# Editing a nanobody against a DUF3168 protein

Our target is a DUF3168 domain-containing protein from Micromonosporaceae.

Target sequence: MAQTTARNPVNAVQKAIVTTLRADGALSGMLPGGVHDEPPERITGDYLRLGDHLSTPDNTMTTFGRQITTTLHVWTKSEGNKRGQDIANRVIELLDHKPAALDVDGHKIVIIRCEFDQALRDPNPLWRHHVIRFRINTEQED

Starting nanobody, numbered sequentially like the target: QVQLQESGGGLVQAGGSLRLSCAASGSLSGYNIVGWYRQAPGKQREFVAISINEIGEAAGSVKGRFTISRDNAKNTVYLQMNSLEPEDTAVYYCNVQNRNGGYWGQGTQVTVSA

Modelled complex:
Amino acid sequence: MAQTTARNPVNAVQKAIVTTLRADGALSGMLPGGVHDEPPERITGDYLRLGDHLSTPDNTMTTFGRQITTTLHVWTKSEGNKRGQDIANRVIELLDHKPAALDVDGHKIVIIRCEFDQALRDPNPLWRHHVIRFRINTEQED
Amino acid sequence: QVQLQESGGGLVQAGGSLRLSCAASGSLSGYNIVGWYRQAPGKQREFVAISINEIGEAAGSVKGRFTISRDNAKNTVYLQMNSLEPEDTAVYYCNVQNRNGGYWGQGTQVTVSA
């Protein structure tokens, strides 16, 4: 069936991110609690979860597209920010400016870029919290 | 240099709503991160909601029920809390941050009765 309407690929993009991050051996070794879009009720090791997504239309005169903003959350039990930063750096290495890292059926990833990354400050954390925000532009194919 | 004061807490029945306010003593325009955290008795402080560069989200445990917002003209951060549960009972703290540092409020108590 020929494509006739704009589609919002945000759920497929979210799944592609999870798939890509889980496939990396180095990142998996740093995340005993895993990578989740909907984490289980109990997690006992350092982990990464996807946050909410913002997706808005970003069409040209001849194409349908979306501008997606997504935030990833890294949670670690460590005495400093080094472990969380190392995890964040690996995530950035895997995704930043690497549209081929995401495979989303029916949509081309035009660009993915890291907009923001920071350890969030809490004076006495049990869990340390890093956030990484990506901007993703998609173009619907066909 | 920026002081934060939370207000709007109190006692509420399960299923109810509250809106917390966090008034800043100065301009919030230099702080791209605002957040709400909470600490229940005997537990560690935990993340509740965050807004980064005006895009907000809530932690999974309160997703769909709590919403963070800010009003830069009033130098105030808000937390709208709906469908409150007894497990939401805690002292709630607001926080503002940028790359150079951040400030915390002194907290406001929220108590949700069954």

Every structure and outcome here is a computed prediction, plausible but unverified by measurement.

## The loops around target Phe116 and Arg121

We begin in the binder's CDR3, with glutamate in place of Gln97 and phenylalanine in place of Asn100. Predicted binding falls far behind that of the parent, our best design so far. Gln97 rests against target Leu120 and Arg121 and hydrogen-bonds to the Arg121 backbone. Glutamate lacks its amide donor, which may matter, but the variant has no reliable pose to inspect.

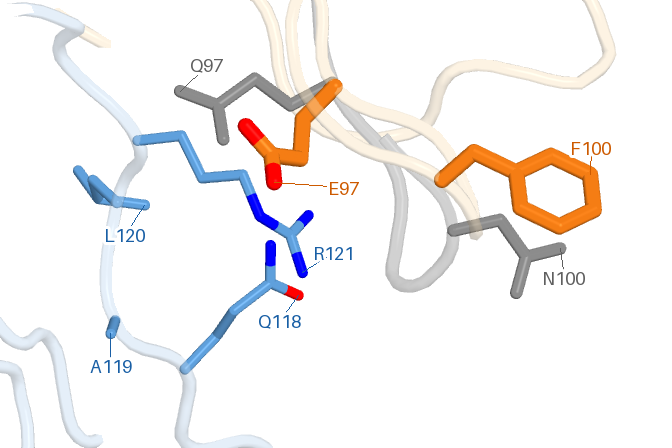
Glutamate at 97 and phenylalanine at 100 (orange, old side chains gray), laid onto the parent's pose beside target Leu120 and Arg121 (blue). The close-ups each come from a single predicted structure, whose polar contacts are dashed; a bond that most other predictions lack is treated as absent in the text.

From what the model says, leucine in place of Ile33, asparagine in place of Ile50 and serine in place of Arg99 likely diminish binding greatly. No convincing complex emerges. Both isoleucines touch target Leu120 in the parent, so reshaping one and making the other polar may spoil a hydrophobic patch.

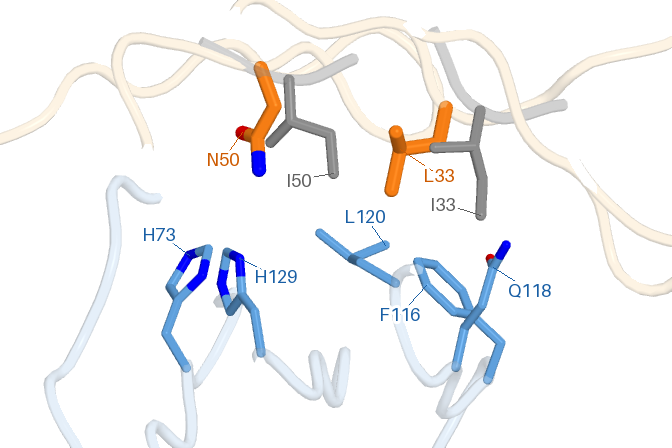
Leucine at 33 and asparagine at 50, near target Phe116 and Leu120.

Next come aspartate in place of Asn32, phenylalanine in place of Ile52, valine in place of Ile55 and valine in place of Gly101. The predicted call: much weaker binding, with no dependable placement. Ile52 fits against target Phe116, Val131 and Arg133, where a ring may be too bulky.

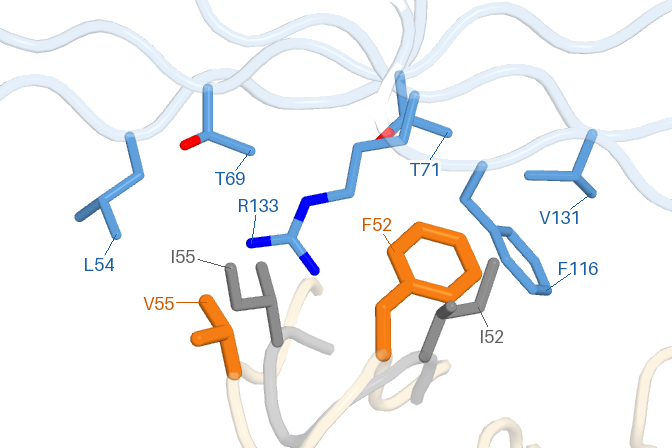
Phenylalanine at 52 and valine at 55, near target Phe116, Val131 and Arg133.

With lysine in place of Asn32 and valine in place of Ile33, the modelled interface is plausibly more stable. Asparagine only grazes target Phe116, whereas lysine lies against it, presumably using its long hydrocarbon stem. The smaller valine keeps contact with target Phe116 and Leu120. We carry both edits forward as the new parent.

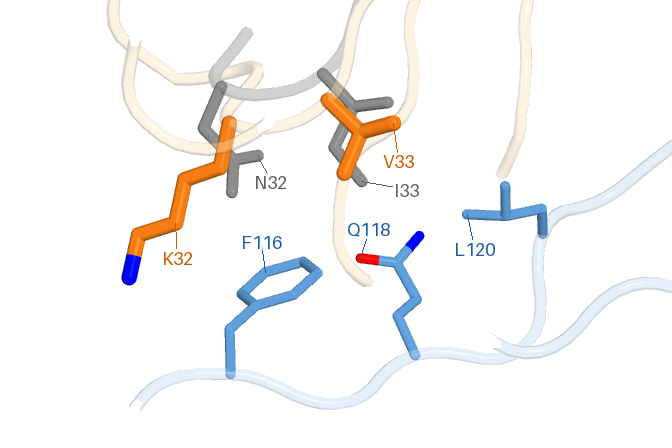
Lysine at 32 and valine at 33, near target Phe116 and Leu120.

Given isoleucine in place of Val33, glutamine in place of Ile52, methionine in place of Asn53 and leucine in place of Gln97, predicted binding drops sharply. The pose is uncertain, but leucine cannot reproduce Gln97's side-chain hydrogen bonds to target Gln118 and the Arg121 backbone.

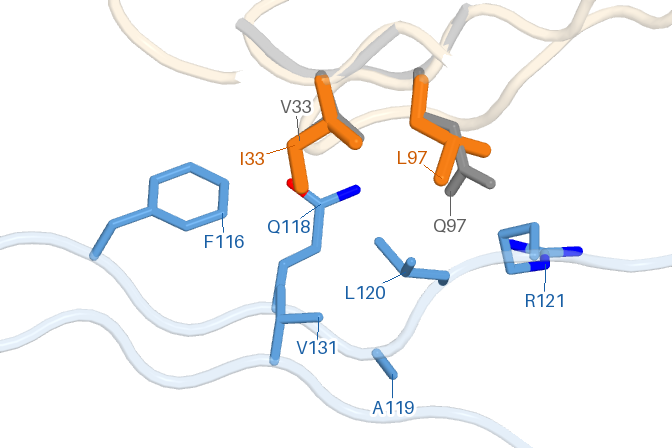
Leucine at 97 and isoleucine at 33, laid onto the parent's pose near target Phe116, Gln118 and Arg121.

Now, when it comes to leucine in place of Val33, leucine in place of Ile50, serine in place of Ile52 and methionine in place of Gln97, predicted binding gets much worse. We have no trustworthy pose, though serine seems too small and polar to cover target Phe116 and Val131 as Ile52 does.

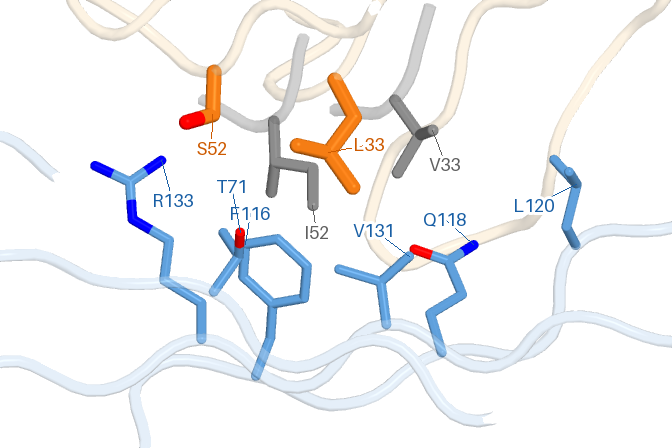
Serine at 52 and leucine at 33, near target Phe116, Leu120 and Val131.

With isoleucine in place of Lys32 and glutamine in place of Gly102, computed binding trails the parent's badly. Lys32 leans on target Phe116, and Gly102 brushes target Arg121. Branching at 32 or lost flexibility at 102 might hurt, but without a settled pose, contacts cannot tell us.

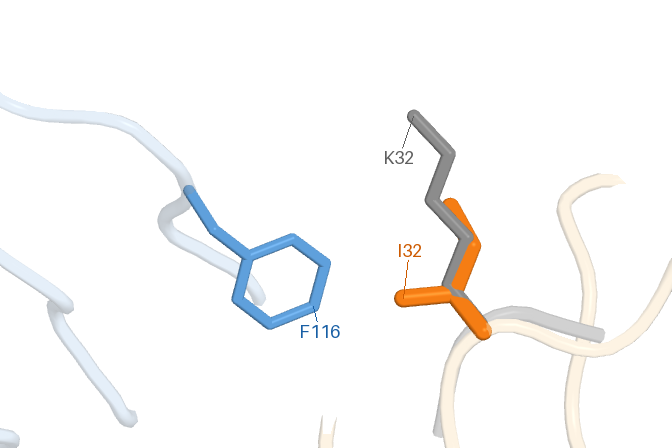
Isoleucine at 32, beside target Phe116.

According to the model, arginine in place of Lys32, leucine in place of Ile52, arginine in place of Gln97 and tyrosine in place of Asn98 likely weaken binding severely. The binder finds no clear position. One suspect is Arg97, which replaces a neutral hydrogen-bond partner with positive charge near target Arg121.

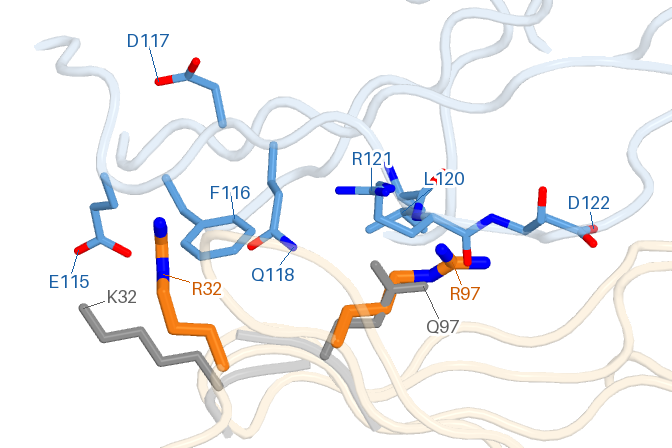
Arginines at 97 and 32, laid onto the parent's pose near target Phe116 and Arg121.

## The strands bearing target Asp52, Phe116 and Arg133

We look next at glutamine in place of Ile55 and glutamate in place of Ala58. The prediction: reduced binding. Gln55 touches target Leu54 and Arg133, but Ile55's backbone hydrogen bond to Arg133 is gone. Where alanine scarcely reaches target Asp52, Glu58 brings a like charge close, so repulsion probably contributes.

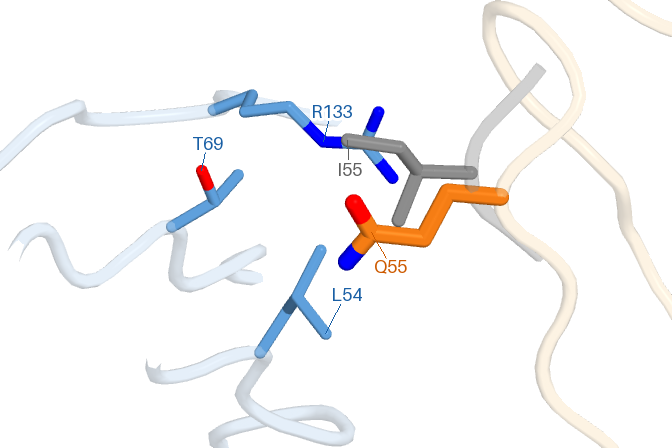
Glutamine at 55, near target Leu54, Thr69 and Arg133.

With arginine in place of Lys32 and arginine in place of Gly101, the modelled interface is plausibly about as stable as before. Arg32 still lies on target Phe116, suggesting that either long stem serves, and Arg101, like glycine, only skims target Arg121. Binder Arg99 gains a hydrogen bond to the backbone of target Asp117, while binder Gln44 leaves target Leu126. We keep the parent.

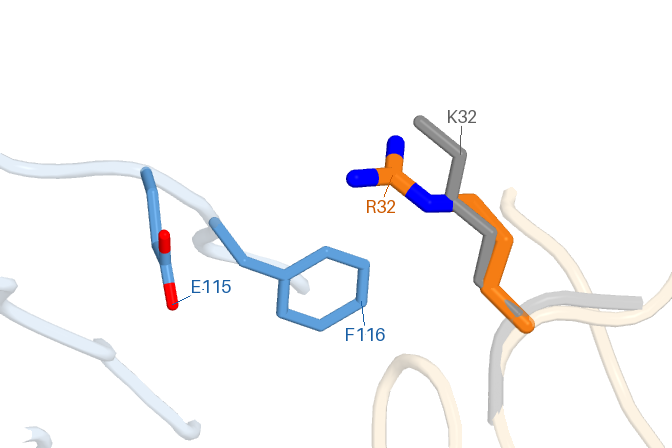
Arginine at 32, near target Glu115 and Phe116.

Given phenylalanine in place of Glu57, glycine in place of Gln97, tyrosine in place of Asn98 and isoleucine in place of Gly101, expected binding plunges. No credible pose remains. The parent's Glu57 forms a salt bridge with target Arg49 and hydrogen-bonds to target His73 and the Asp52 backbone. A phenyl ring can do none of this, and glycine also strips away Gln97's side chain.

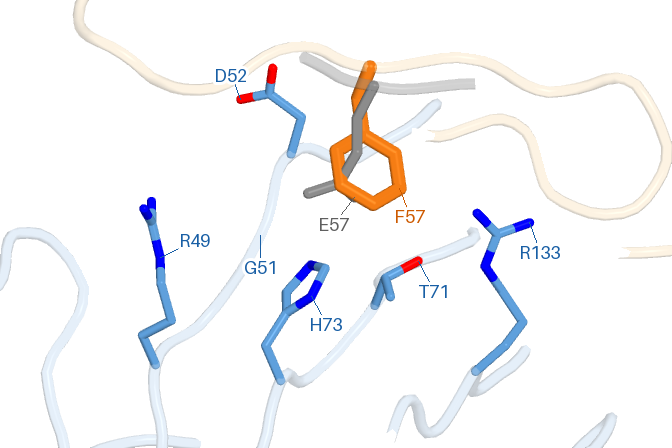
Phenylalanine at 57, near target Arg49, Asp52 and His73.

Now, with serine in place of Lys32, isoleucine in place of Val33, tyrosine in place of Ala58 and leucine in place of Gly102, predicted binding gets far worse. The arrangement is unresolved, but serine probably cannot cover target Phe116 as lysine does, and tyrosine may crowd target Asp52.

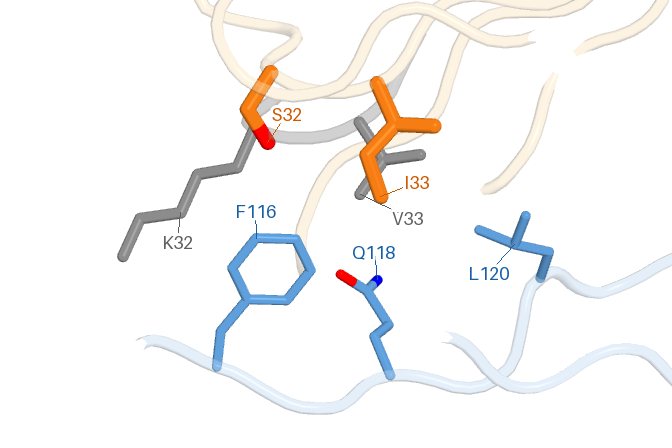
Isoleucine at 33 and serine at 32, near target Phe116 and Leu120.

## CDR2 and the tip of CDR3

Take valine in place of Ile52, lysine in place of Asn100, phenylalanine in place of Gly101 and histidine in place of Gly102. Predicted binding lags far behind the parent's. The shorter Val52 keeps target Phe116 and Arg133 but loses Val131. His102 gains a hydrogen bond to target Arg121, yet positions 100 and 101 lose their light touch there. Binder Gln44 and Trp104 also lose packing on target Leu126 and Asp122, respectively.

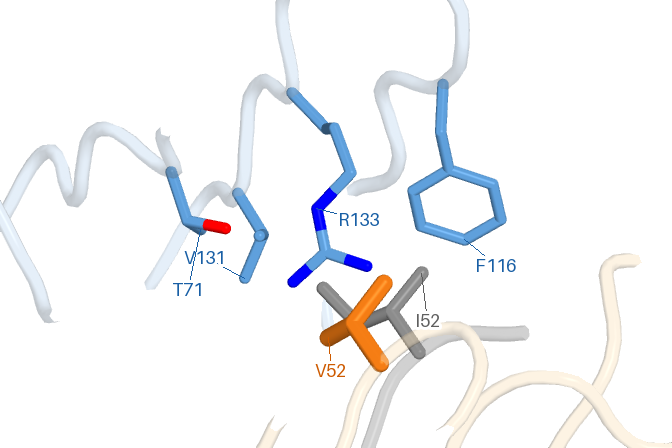
Valine at 52, near target Phe116, Val131 and Arg133.

From what the model says, alanine in place of Val34, glutamine in place of Ile55, lysine in place of Asn100 and valine in place of Gly101 likely enhance binding. This time, without Glu58, Gln55 keeps the backbone hydrogen bond to target Arg133, while touching target Leu54 and hydrogen-bonding to Thr69. Lys100's backbone now bonds to target Arg121, which Val101 only brushes, and Ala34 makes no lasting contact. Elsewhere, binder Ile50 settles onto target Leu120, and binder Arg99 bonds to the backbone of target Asp117. We cannot credit any single edit, and all four enter the new parent.

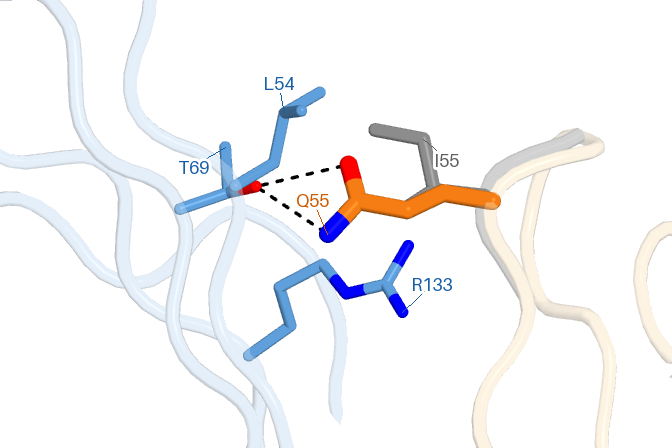
Glutamine at 55, near target Leu54, Thr69 and Arg133.

Next we try arginine in place of Ile52, arginine in place of Lys100 and isoleucine in place of Val101. The predicted call: greatly reduced binding, with no reliable complex. Arg52 would put a long, charged chain where isoleucine meets target Phe116 and Val131, and target Arg133 may repel it.

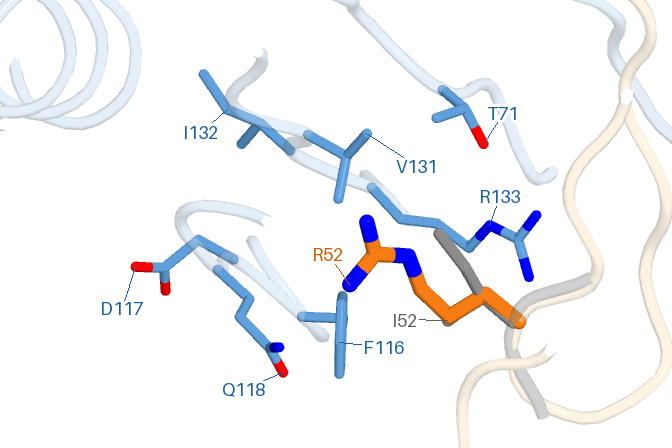
Arginine at 52, laid onto the parent's pose near target Phe116, Val131 and Arg133.

With leucine in place of Asn53, glutamine in place of Glu54 and serine in place of Gly102, the modelled interface is plausibly more stable. Asn53 has no steady partner, but leucine lies against target Glu115 and Phe116, apparently extending the hydrophobic cover. Ser102 turns a glancing contact with target Arg121 into packing and a hydrogen bond to its backbone. Binder position 54 stays unengaged. This step becomes the parent.

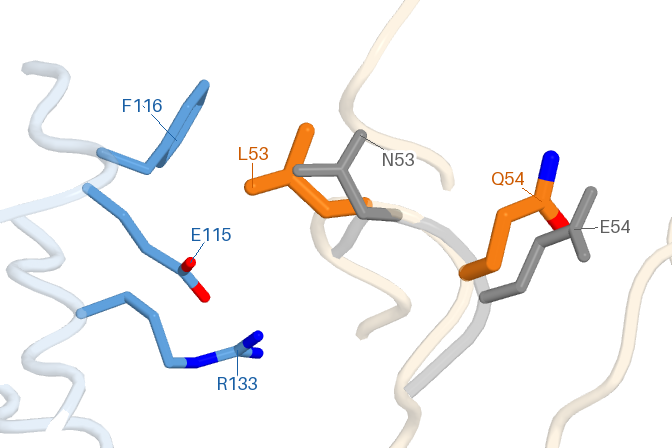
Leucine at 53 and glutamine at 54, with target Glu115, Phe116 and Arg133.

Given aspartate in place of Gln55 and lysine in place of Arg99, predicted binding drops. Asp55 gains a salt bridge with target Arg133 but gives up glutamine's packing and hydrogen bonds. Lys99 keeps target Gln118 and Arg121 but loses arginine's salt bridge and hydrogen bond with target Asp117. A new hydrogen bond from binder Gln44 to target Asn124 apparently cannot compensate, and the parent stays.

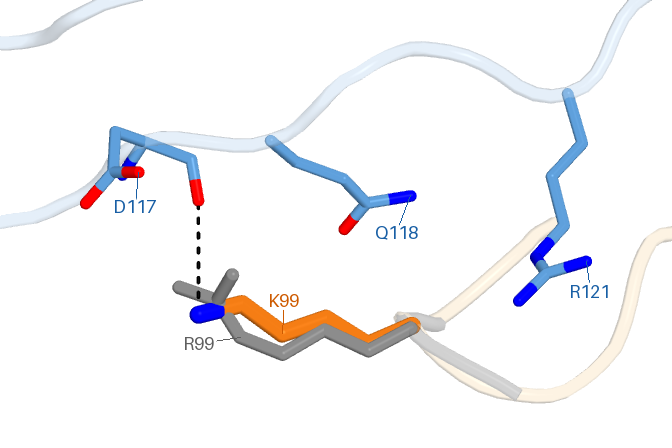
Lysine at 99, near target Asp117, Gln118 and Arg121.

## The whole interface

Our best design carries Lys32, Val33, Ala34, Leu53, Gln54, Gln55, Lys100, Val101 and Ser102. It has a confidently modelled interface and is predicted to bind far better than the start.

Its sequence: QVQLQESGGGLVQAGGSLRLSCAASGSLSGYKVAGWYRQAPGKQREFVAISILQQGEAAGSVKGRFTISRDNAKNTVYLQMNSLEPEDTAVYYCNVQNRKVSYWGQGTQVTVSA

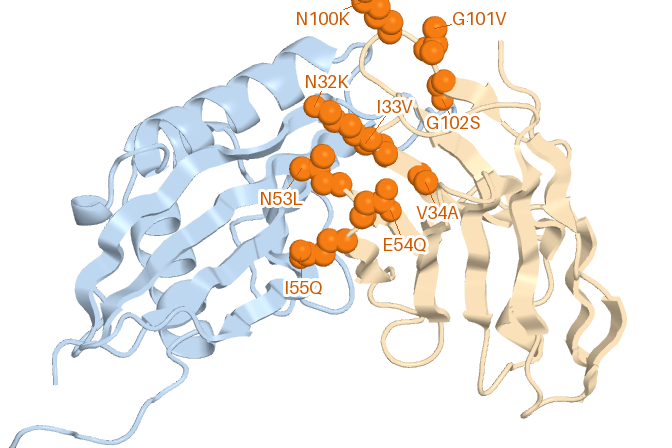
The final complex, with the target pale blue, the binder pale orange and side chains that differ from the start as orange spheres.

So what does this target want? Our edits come in groups, so each position's preference is an inference. The predictions favor nonpolar cover over target Phe116, Leu120 and Val131, from binder Val33, Ile50, Ile52 and Leu53, plus a long lysine or arginine at 32.

Around that patch, they favor polar binder side chains that reach a target partner: Gln55 for Thr69, Glu57 for His73, Gln97 for Gln118 and Arg121, Arg99 for Asp117, and a small Ser102 for the Arg121 backbone. The binder's framework adds Gln44, Phe47, Lys63 and Trp104, which no step tests.

The predictions argue against replacing binder Ile52 or Gln97, since every variant that does so fares far worse. They also disfavor bulk at 102 and an added acid at 58 beside target Asp52. A suitable charge alone, as with aspartate at 55 or lysine at 99, seems a poor trade for packing and hydrogen bonds.